# Mutating a nanobody against a HigA antidote protein

The nanobody covers a surface formed by the N-terminal tail and neighboring helices of its target, a bacterial addiction module antidote protein of the HigA family. This surface mixes hydrophobic, polar and charged side chains.

Target sequence: MEISTSFNPGEILREEFLRPLGLSPGALAKAMGVPRTRVARIAAETTGITADTALRLSKALGTSTQLWLNLQNRFDVETAERAIGKELAKITRVTDTA

Starting nanobody: QVQLVESGGALVQPGGSLRLSCAASGFTFSILTVRWYRQAPGKEREWVAGILLSTGSTSYEDSVEGRFTISRDDARNTVYLQMNSLKPEDTAVYYCAALFVTPNGEAYRYWGQGTQVTVSS

Predicted starting complex, target first:
Amino acid sequence: MEISTSFNPGEILREEFLRPLGLSPGALAKAMGVPRTRVARIAAETTGITADTALRLSKALGTSTQLWLNLQNRFDVETAERAIGKELAKITRVTDTA
Amino acid sequence: QVQLVESGGALVQPGGSLRLSCAASGFTFSILTVRWYRQAPGKEREWVAGILLSTGSTSYEDSVEGRFTISRDDARNTVYLQMNSLKPEDTAVYYCAALFVTPNGEAYRYWGQGTQVTVSS
Repeated sequence: MEISTSFNPGEILREEFLRPLGLSPGALAKAMGVPRTRVARIAAETTGITADTALRLSKALGTSTQLWLNLQNRFDVETAERAIGKELAKITRVTDTA
Repeated sequence: QVQLVESGGALVQPGGSLRLSCAASGFTFSILTVRWYRQAPGKEREWVAGILLSTGSTSYEDSVEGRFTISRDDARNTVYLQMNSLKPEDTAVYYCAALFVTPNGEAYRYWGQGTQVTVSS
């Protein structure tokens, strides 16, 4: 049994929705009322999912809006942790003097 | 521990039918999607069919559409693949994969061990 974690939300959109449903980025974009390039960039993992996009995805695909926002938030936190981990280690809690 | 167990693979003549099962256990989160894949000897694993469990929406690869049907039994946490009008080209090891996404945005994709389907005279 193989386990995979830590996905870009665009990989989830592409591999769990677009590919299985036989949907092109253009067809999904049309259903969402957005330009094709918005969906294409997300599926290519070059652009993140905004709240506007998450709302539109949830309506078009039948998911919760929170699915997309949670995936994006996790990805952003993990990305930021890799970038600023050393600086985070230096931060002390301002109220810690009990 | 999360487990996916495929079953139902067999040897069958062309034109025959089989039903595969994908039984999931050992998890506390809802499954978002279930996908069936297959891998023939010397070939890459290919997607065959899938279901979005929140809506029941199903989809199929072109070569199996009209012949294969996904169904589900939520009480048993089991997804089925009904395969009709089987052809020698359908010979492969069939795998199921399940995607879970937690409220924290963690995504887990689990794979079963596979079940062999052989279609020959």

All structures and outcomes here are computed, so experiments might show something different. Numbering runs sequentially along each chain and follows no antibody scheme. Each design is made from, and compared with, the best so far, called the incumbent. Mutations are always in the binder.

## p.Leu99Tyr

Is p.Leu99Tyr predicted to bind the target more strongly?

Result: No, it appears to bind more weakly. In CDR3, Leu99 rests against target Ile12 and Glu16. The tyrosine variant cannot be placed reliably, perhaps because its ring needs more room. The starting design remains the incumbent.

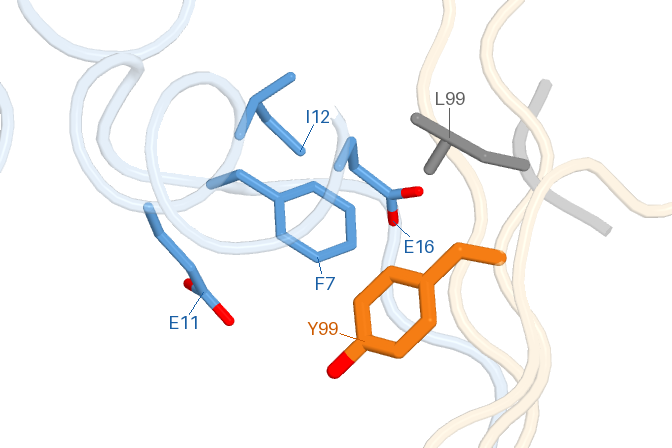
Close-up of p.Leu99Tyr, old side chain gray and new orange, with target Phe7, Glu11, Ile12 and Glu16 in blue. Only one of the repeated predictions is pictured each time, with dashes for its possible hydrogen bonds; only those that persist from model to model count as bonds in the text.

## p.Glu106Pro

Does predicted binding get worse or better with p.Glu106Pro?

Result: Worse, most likely. Glu106 in CDR3 forms a salt bridge with target Arg74, whereas the proline variant has no dependable pose. Proline restricts the backbone and may distort the loop.

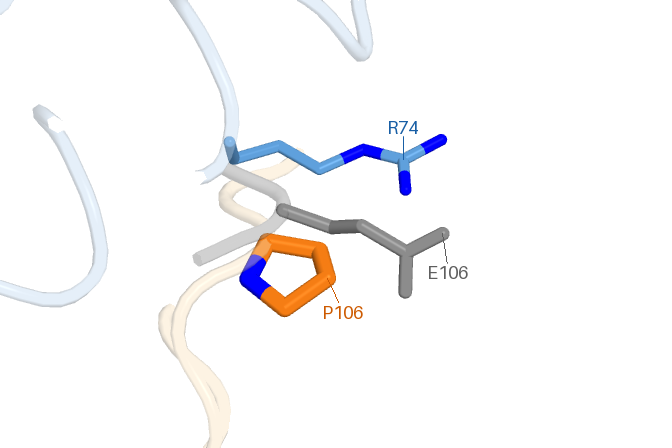
The p.Glu106Pro mutation beside target Arg74.

## p.Gly105Ala

Is binding lost with p.Gly105Ala?

Result: No, a gain is predicted. Gly105 in CDR3 only grazes the target, while alanine lies against target Gln66 and hydrogen-bonds through its backbone to Asn70. Binder Arg35 gains a salt bridge to target Glu15, though some contacts elsewhere disappear. The methyl group may add packing and steady the loop. This becomes the incumbent.

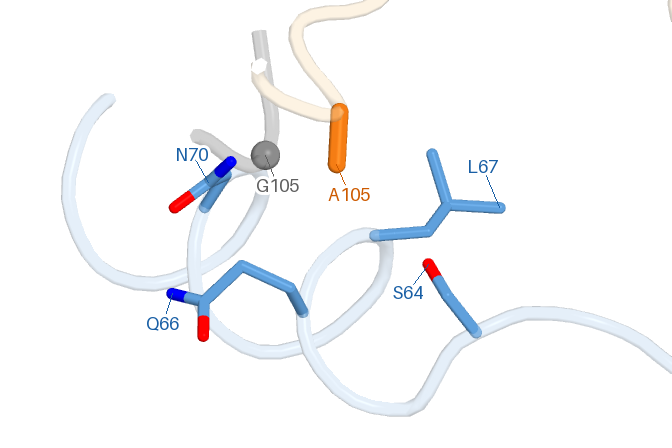
The p.Gly105Ala mutation with target Ser64, Gln66, Leu67 and Asn70, the old binder overlaid on the new pose.

## p.Thr33Arg

Is p.Thr33Arg predicted to strengthen binding?

Result: No, it appears to weaken it greatly. Thr33 in CDR1 touches and hydrogen-bonds to target Glu16. Arginine offers a complementary charge, yet no convincing arrangement emerges, suggesting it is too long for this spot.

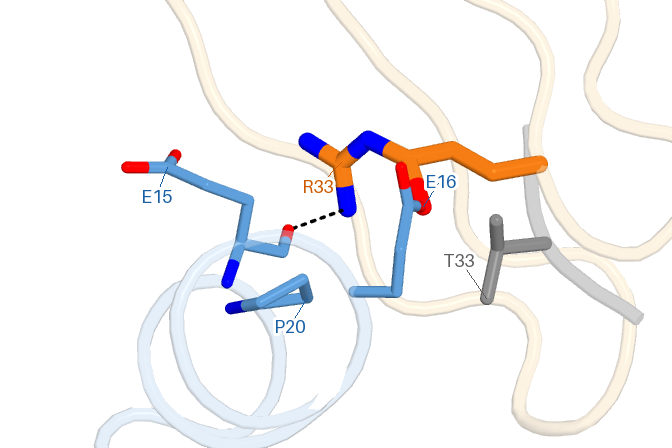
The p.Thr33Arg mutation with target Glu15, Glu16 and Pro20.

## p.Leu32Gly

Does p.Leu32Gly make modelled binding worse or better?

Result: Far worse, most likely. Leu32 in CDR1 meets the ring of target Phe17. With glycine the pose is uncertain, plausibly because a hydrophobic contact vanishes and the loop loosens.

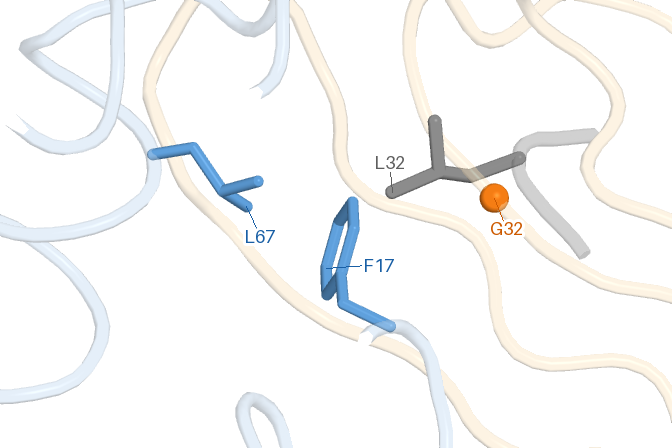
The p.Leu32Gly variant overlaid on the earlier pose, with target Phe17 and Leu67.

## p.Ala107Trp

Is binding lost with p.Ala107Trp?

Result: Yes, predicted binding declines. The backbone of Ala107 in CDR3 hydrogen-bonds to target Arg74. Tryptophan instead reaches target Phe7, Ile12, Phe17, Leu67 and Leu71 and bonds to the Leu67 backbone, while binder Glu106 loses its contacts. Accommodating the ring may cost more than the added packing repays.

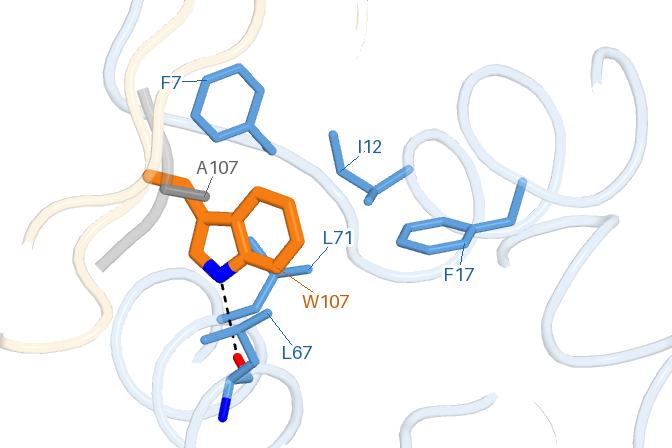
The p.Ala107Trp mutation among target Phe7, Ile12, Phe17, Leu67 and Leu71.

## p.Glu106Leu

Is p.Glu106Leu predicted to bind more strongly?

Result: Yes, it appears to. Leucine keeps this CDR3 position against target Asn70 but gives up the salt bridge to Arg74. That ion pair may be worth little, since pulling a charge away from water is costly. The mutation joins Ala105 in the incumbent.

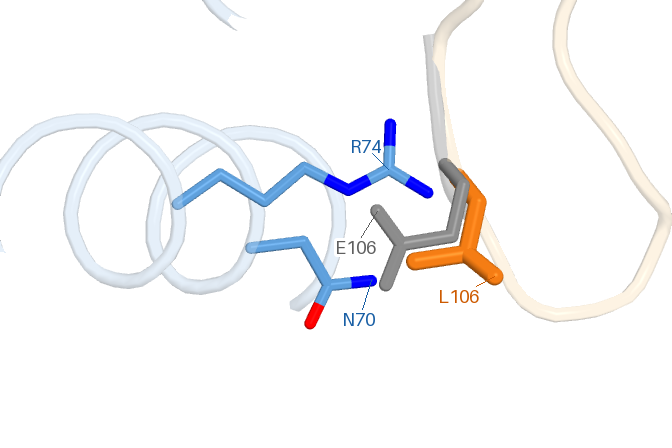
The p.Glu106Leu mutation with target Asn70 and Arg74.

## p.Ala105Asp

Does computed binding get worse or better with p.Ala105Asp?

Result: Most likely neither. Aspartate retains alanine's contacts with target Gln66 and Asn70, trading Leu67 packing for a hydrogen bond to Ser64. Binder Trp111 loses its bond to target Ser4. The changes may cancel, and Ala105 stays.

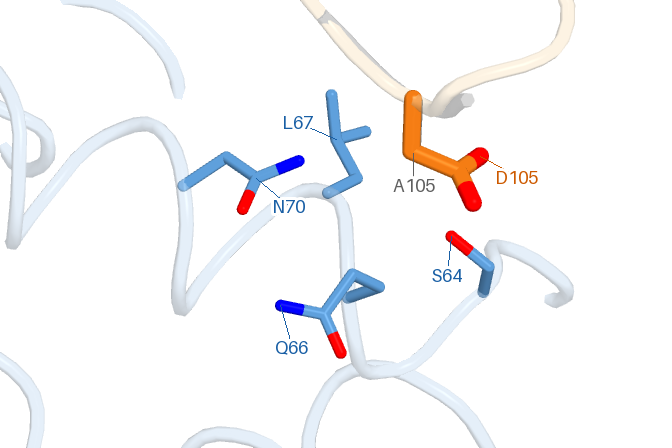
The p.Ala105Asp mutation with target Ser64, Gln66, Leu67 and Asn70.

## p.Arg35Pro/p.Ser57Arg

Is binding lost with p.Arg35Pro/p.Ser57Arg?

Result: Yes, predicted binding falls sharply. In CDR1, proline removes Arg35's salt bridges to target Glu15 and Glu16. In CDR2, position 57 leaves target Pro20 for Leu23 and the Leu21 backbone. The lost charge pairing is a plausible cause, but neither mutation is tested alone.

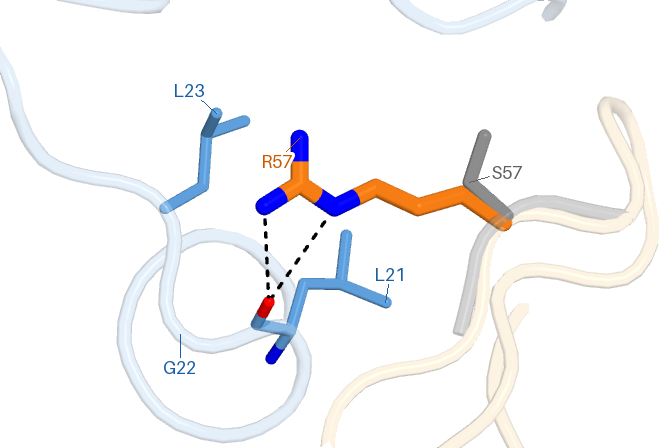
The p.Ser57Arg mutation with target Leu21, Gly22 and Leu23, the old binder overlaid on the new pose.

## p.Leu32Gln/p.Ser57Lys

Is p.Leu32Gln/p.Ser57Lys expected to bind more strongly?

Result: No, it appears weaker. Gln32 finds no lasting partner where leucine meets target Phe17, and Lys57 touches target Leu21 in place of Pro20. Binder Leu52 and Leu99 also lose contacts. Poorer hydrophobic packing may be responsible, through either mutation.

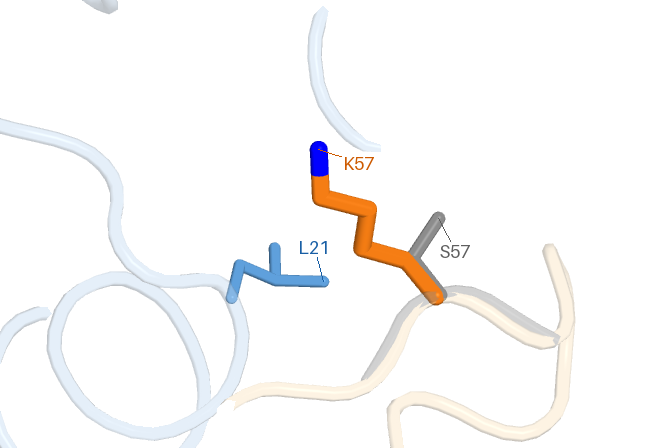
The p.Ser57Lys mutation with target Leu21, the old binder overlaid on the new pose.

## p.Ala105Glu/p.Leu106Gln

Is predicted binding worse or better with p.Ala105Glu/p.Leu106Gln?

Result: Worse, most likely. Glu105 gains a hydrogen bond to target Ser64 but loses alanine's packing against Gln66 and Leu67. Gln106, like leucine, contacts target Asn70. Long polar side chains may suit this stretch poorly, though their effects cannot be separated.

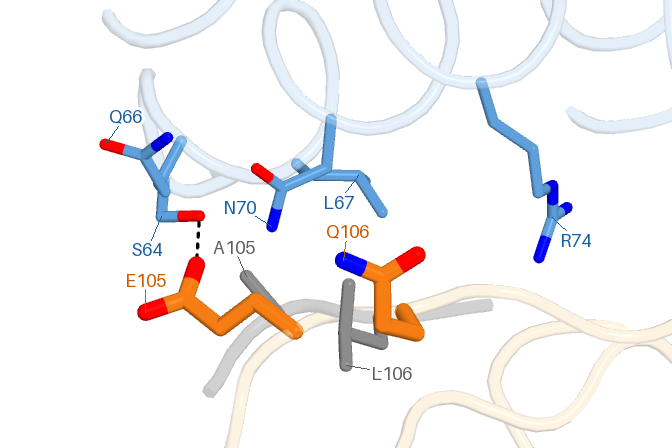
The p.Ala105Glu/p.Leu106Gln pair with target Ser64, Gln66, Leu67, Asn70 and Arg74.

## p.Leu99Tyr on the current incumbent

Is binding lost with p.Leu99Tyr now that Ala105 and Leu106 are present?

Result: Yes, modelled binding drops steeply. Leu99 here sits against target Phe7 and Glu16, and tyrosine again leaves the complex poorly defined. The space probably remains too tight.

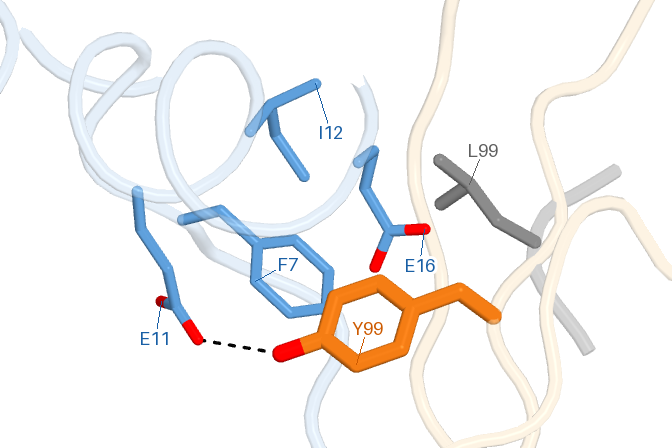
The p.Leu99Tyr mutation with target Phe7, Glu11, Ile12 and Glu16.

## p.Val101Phe

Is p.Val101Phe predicted to bind more tightly?

Result: No, it appears to bind far more weakly. Val101 in CDR3 leans on target Leu67. Phenylalanine is also hydrophobic but yields no trustworthy placement, suggesting that its ring is too bulky.

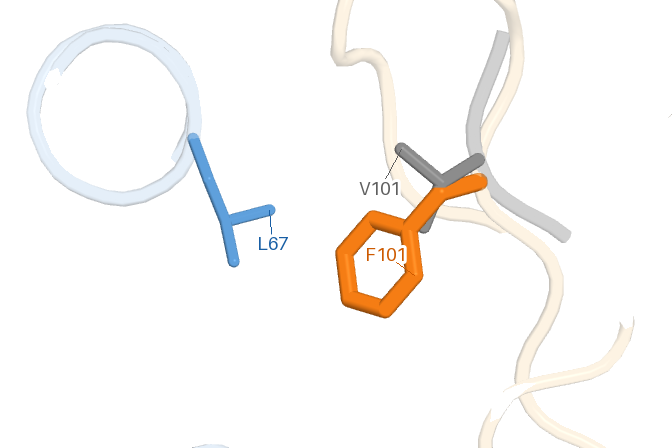
The p.Val101Phe mutation beside target Leu67.

## p.Thr55Val/p.Ser57Ala

Does p.Thr55Val/p.Ser57Ala make predicted binding worse or better?

Result: Better, most likely. In CDR2, Ala57 covers target Pro20 and Leu21, where serine reaches only Pro20. Val55 has less contact with target Leu21 than threonine does, and binder Ser59 gains contact with target Pro20. Shedding hydroxyl groups may suit this nonpolar patch, though neither mutation can be credited alone. Both enter the incumbent.

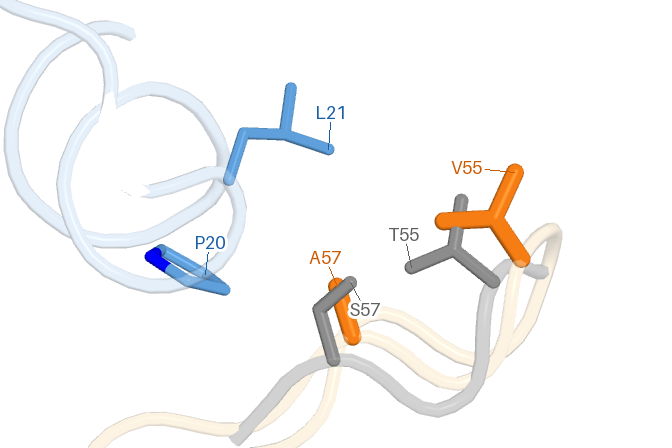
The p.Thr55Val/p.Ser57Ala pair with target Pro20 and Leu21.

## p.Thr33Ile/p.Tyr110Asp

Is binding lost with p.Thr33Ile/p.Tyr110Asp?

Result: Yes, a large decline is predicted. Isoleucine lacks Thr33's hydroxyl for bonding to target Glu16, and aspartate removes the CDR3 tyrosine lying against target Met1 and Ile3. No reliable pose emerges, and either loss could be responsible.

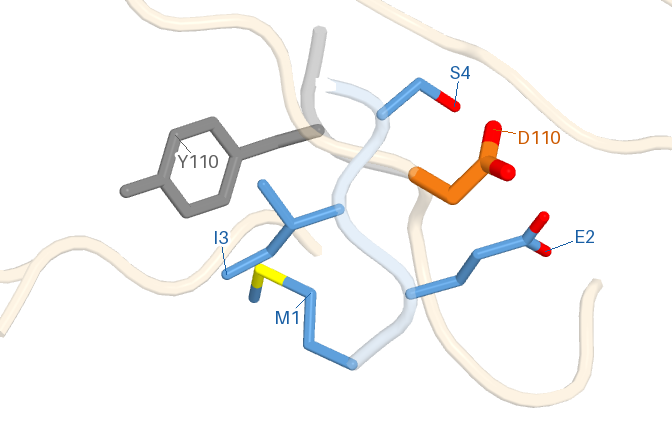
The p.Tyr110Asp mutation overlaid on the earlier pose, with target Met1, Glu2, Ile3 and Ser4.

## p.Ala107Asp

Is p.Ala107Asp predicted to bind more strongly?

Result: No, it appears far weaker. Ala107 bonds through its backbone to target Arg74, while the aspartate variant's placement is unresolved. A charge is probably unwelcome near the hydrophobic patch that tryptophan reaches from here.

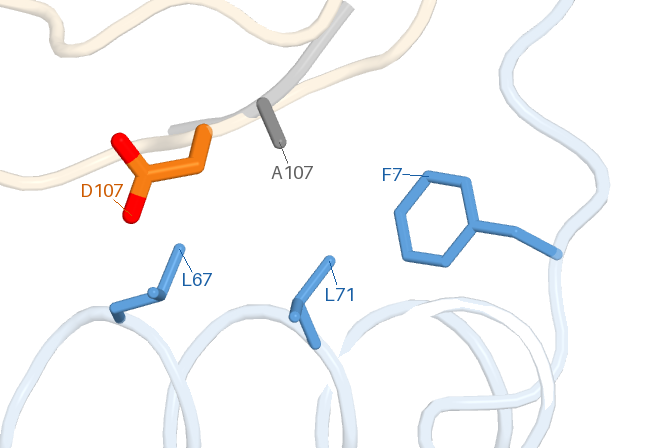
The p.Ala107Asp mutation with target Phe7, Leu67 and Leu71.

## p.Ala105Asp on the current incumbent

With Val55 and Ala57 present, does p.Ala105Asp make computed binding worse or better?

Result: Most likely neither. Aspartate again keeps the contacts with target Gln66 and Asn70 and adds a bond to Ser64, while binder Arg45 loses its salt bridge to target Glu2. The incumbent keeps alanine.

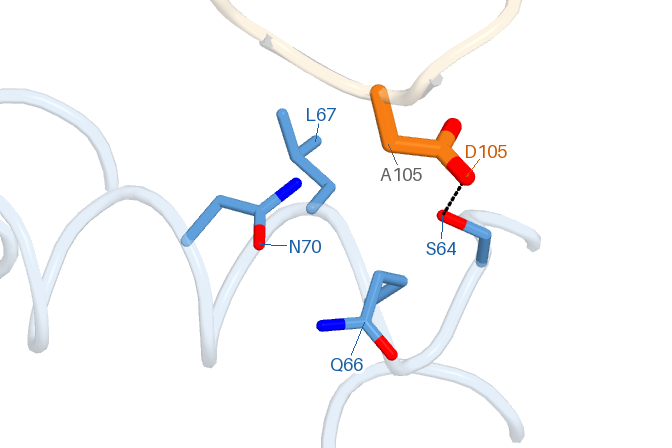
The p.Ala105Asp mutation near target Ser64, Gln66, Leu67 and Asn70.

## p.Val101Ile

Is binding lost with p.Val101Ile?

Result: No, it is predicted to be preserved. Isoleucine only brushes target Leu67, which valine contacts more fully. The position seems to tolerate an extra carbon without profiting from it, so Val101 stays.

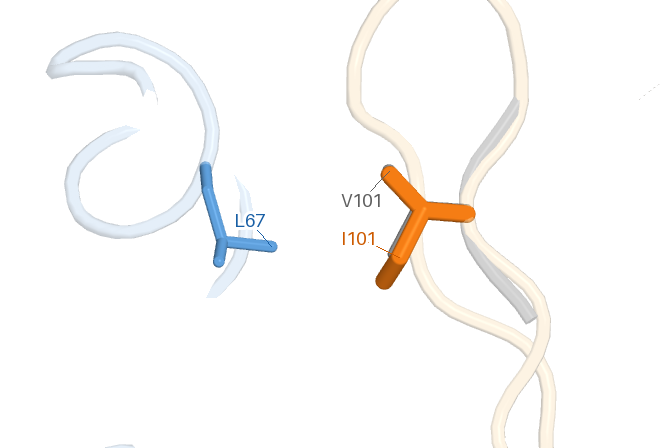
The p.Val101Ile mutation beside target Leu67.

## p.Leu52Val

Is p.Leu52Val predicted to strengthen binding?

Result: No, it appears to weaken it. Both CDR2 side chains touch target Phe17, Pro20 and Leu21, so their own contacts do not explain the decline. Nearby shifts may matter, including binder Leu32 leaving target Phe17.

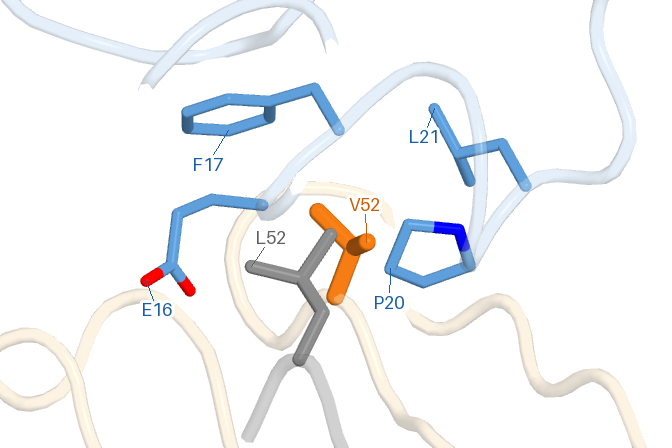
The p.Leu52Val mutation with target Glu16, Phe17, Pro20 and Leu21.

## What the predictions favor

The best design is p.Thr55Val/p.Ser57Ala/p.Gly105Ala/p.Glu106Leu. It is predicted to bind far better than the start, with moderate confidence in the modelled interface.

Final nanobody: QVQLVESGGALVQPGGSLRLSCAASGFTFSILTVRWYRQAPGKEREWVAGILLSVGATSYEDSVEGRFTISRDDARNTVYLQMNSLKPEDTAVYYCAALFVTPNALAYRYWGQGTQVTVSS

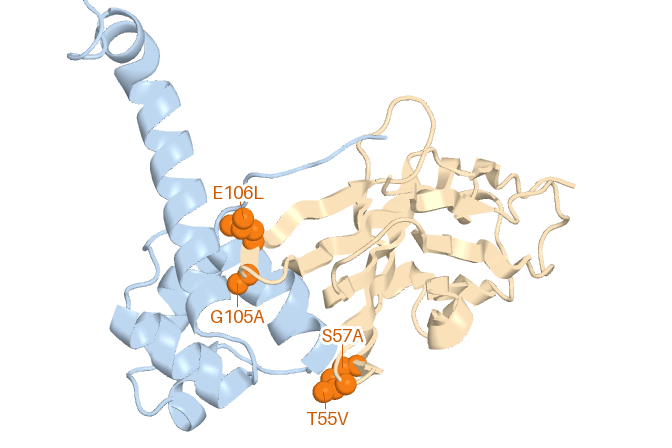
The final complex, target pale blue and binder pale orange, with mutated side chains as orange spheres.

Opposite target Glu11, Glu15 and Glu16, the predictions favor keeping the binder's small, hydrogen-bonding Thr33 and positively charged Arg35 and Arg109. Binder residues 108 to 111 hold the target's N-terminal tail through aromatic packing and backbone hydrogen bonds, though this stretch is little tested.

Around target Phe17, Pro20 and Leu21, the favored binder residues are nonpolar: leucines at 32 and 52, and Val55 together with Ala57. CDR3 does best with modest aliphatic side chains: leucine at 99 and 106, valine or isoleucine at 101, and alanine at 107. At 105, facing target Gln66 and Asn70, alanine improves on glycine, and aspartate does about as well as alanine.

The predictions argue against aromatic rings at binder positions 99, 101 and 107, aspartate at 107, arginine at 33, proline at 106, and shortening the leucines at 32 or 52.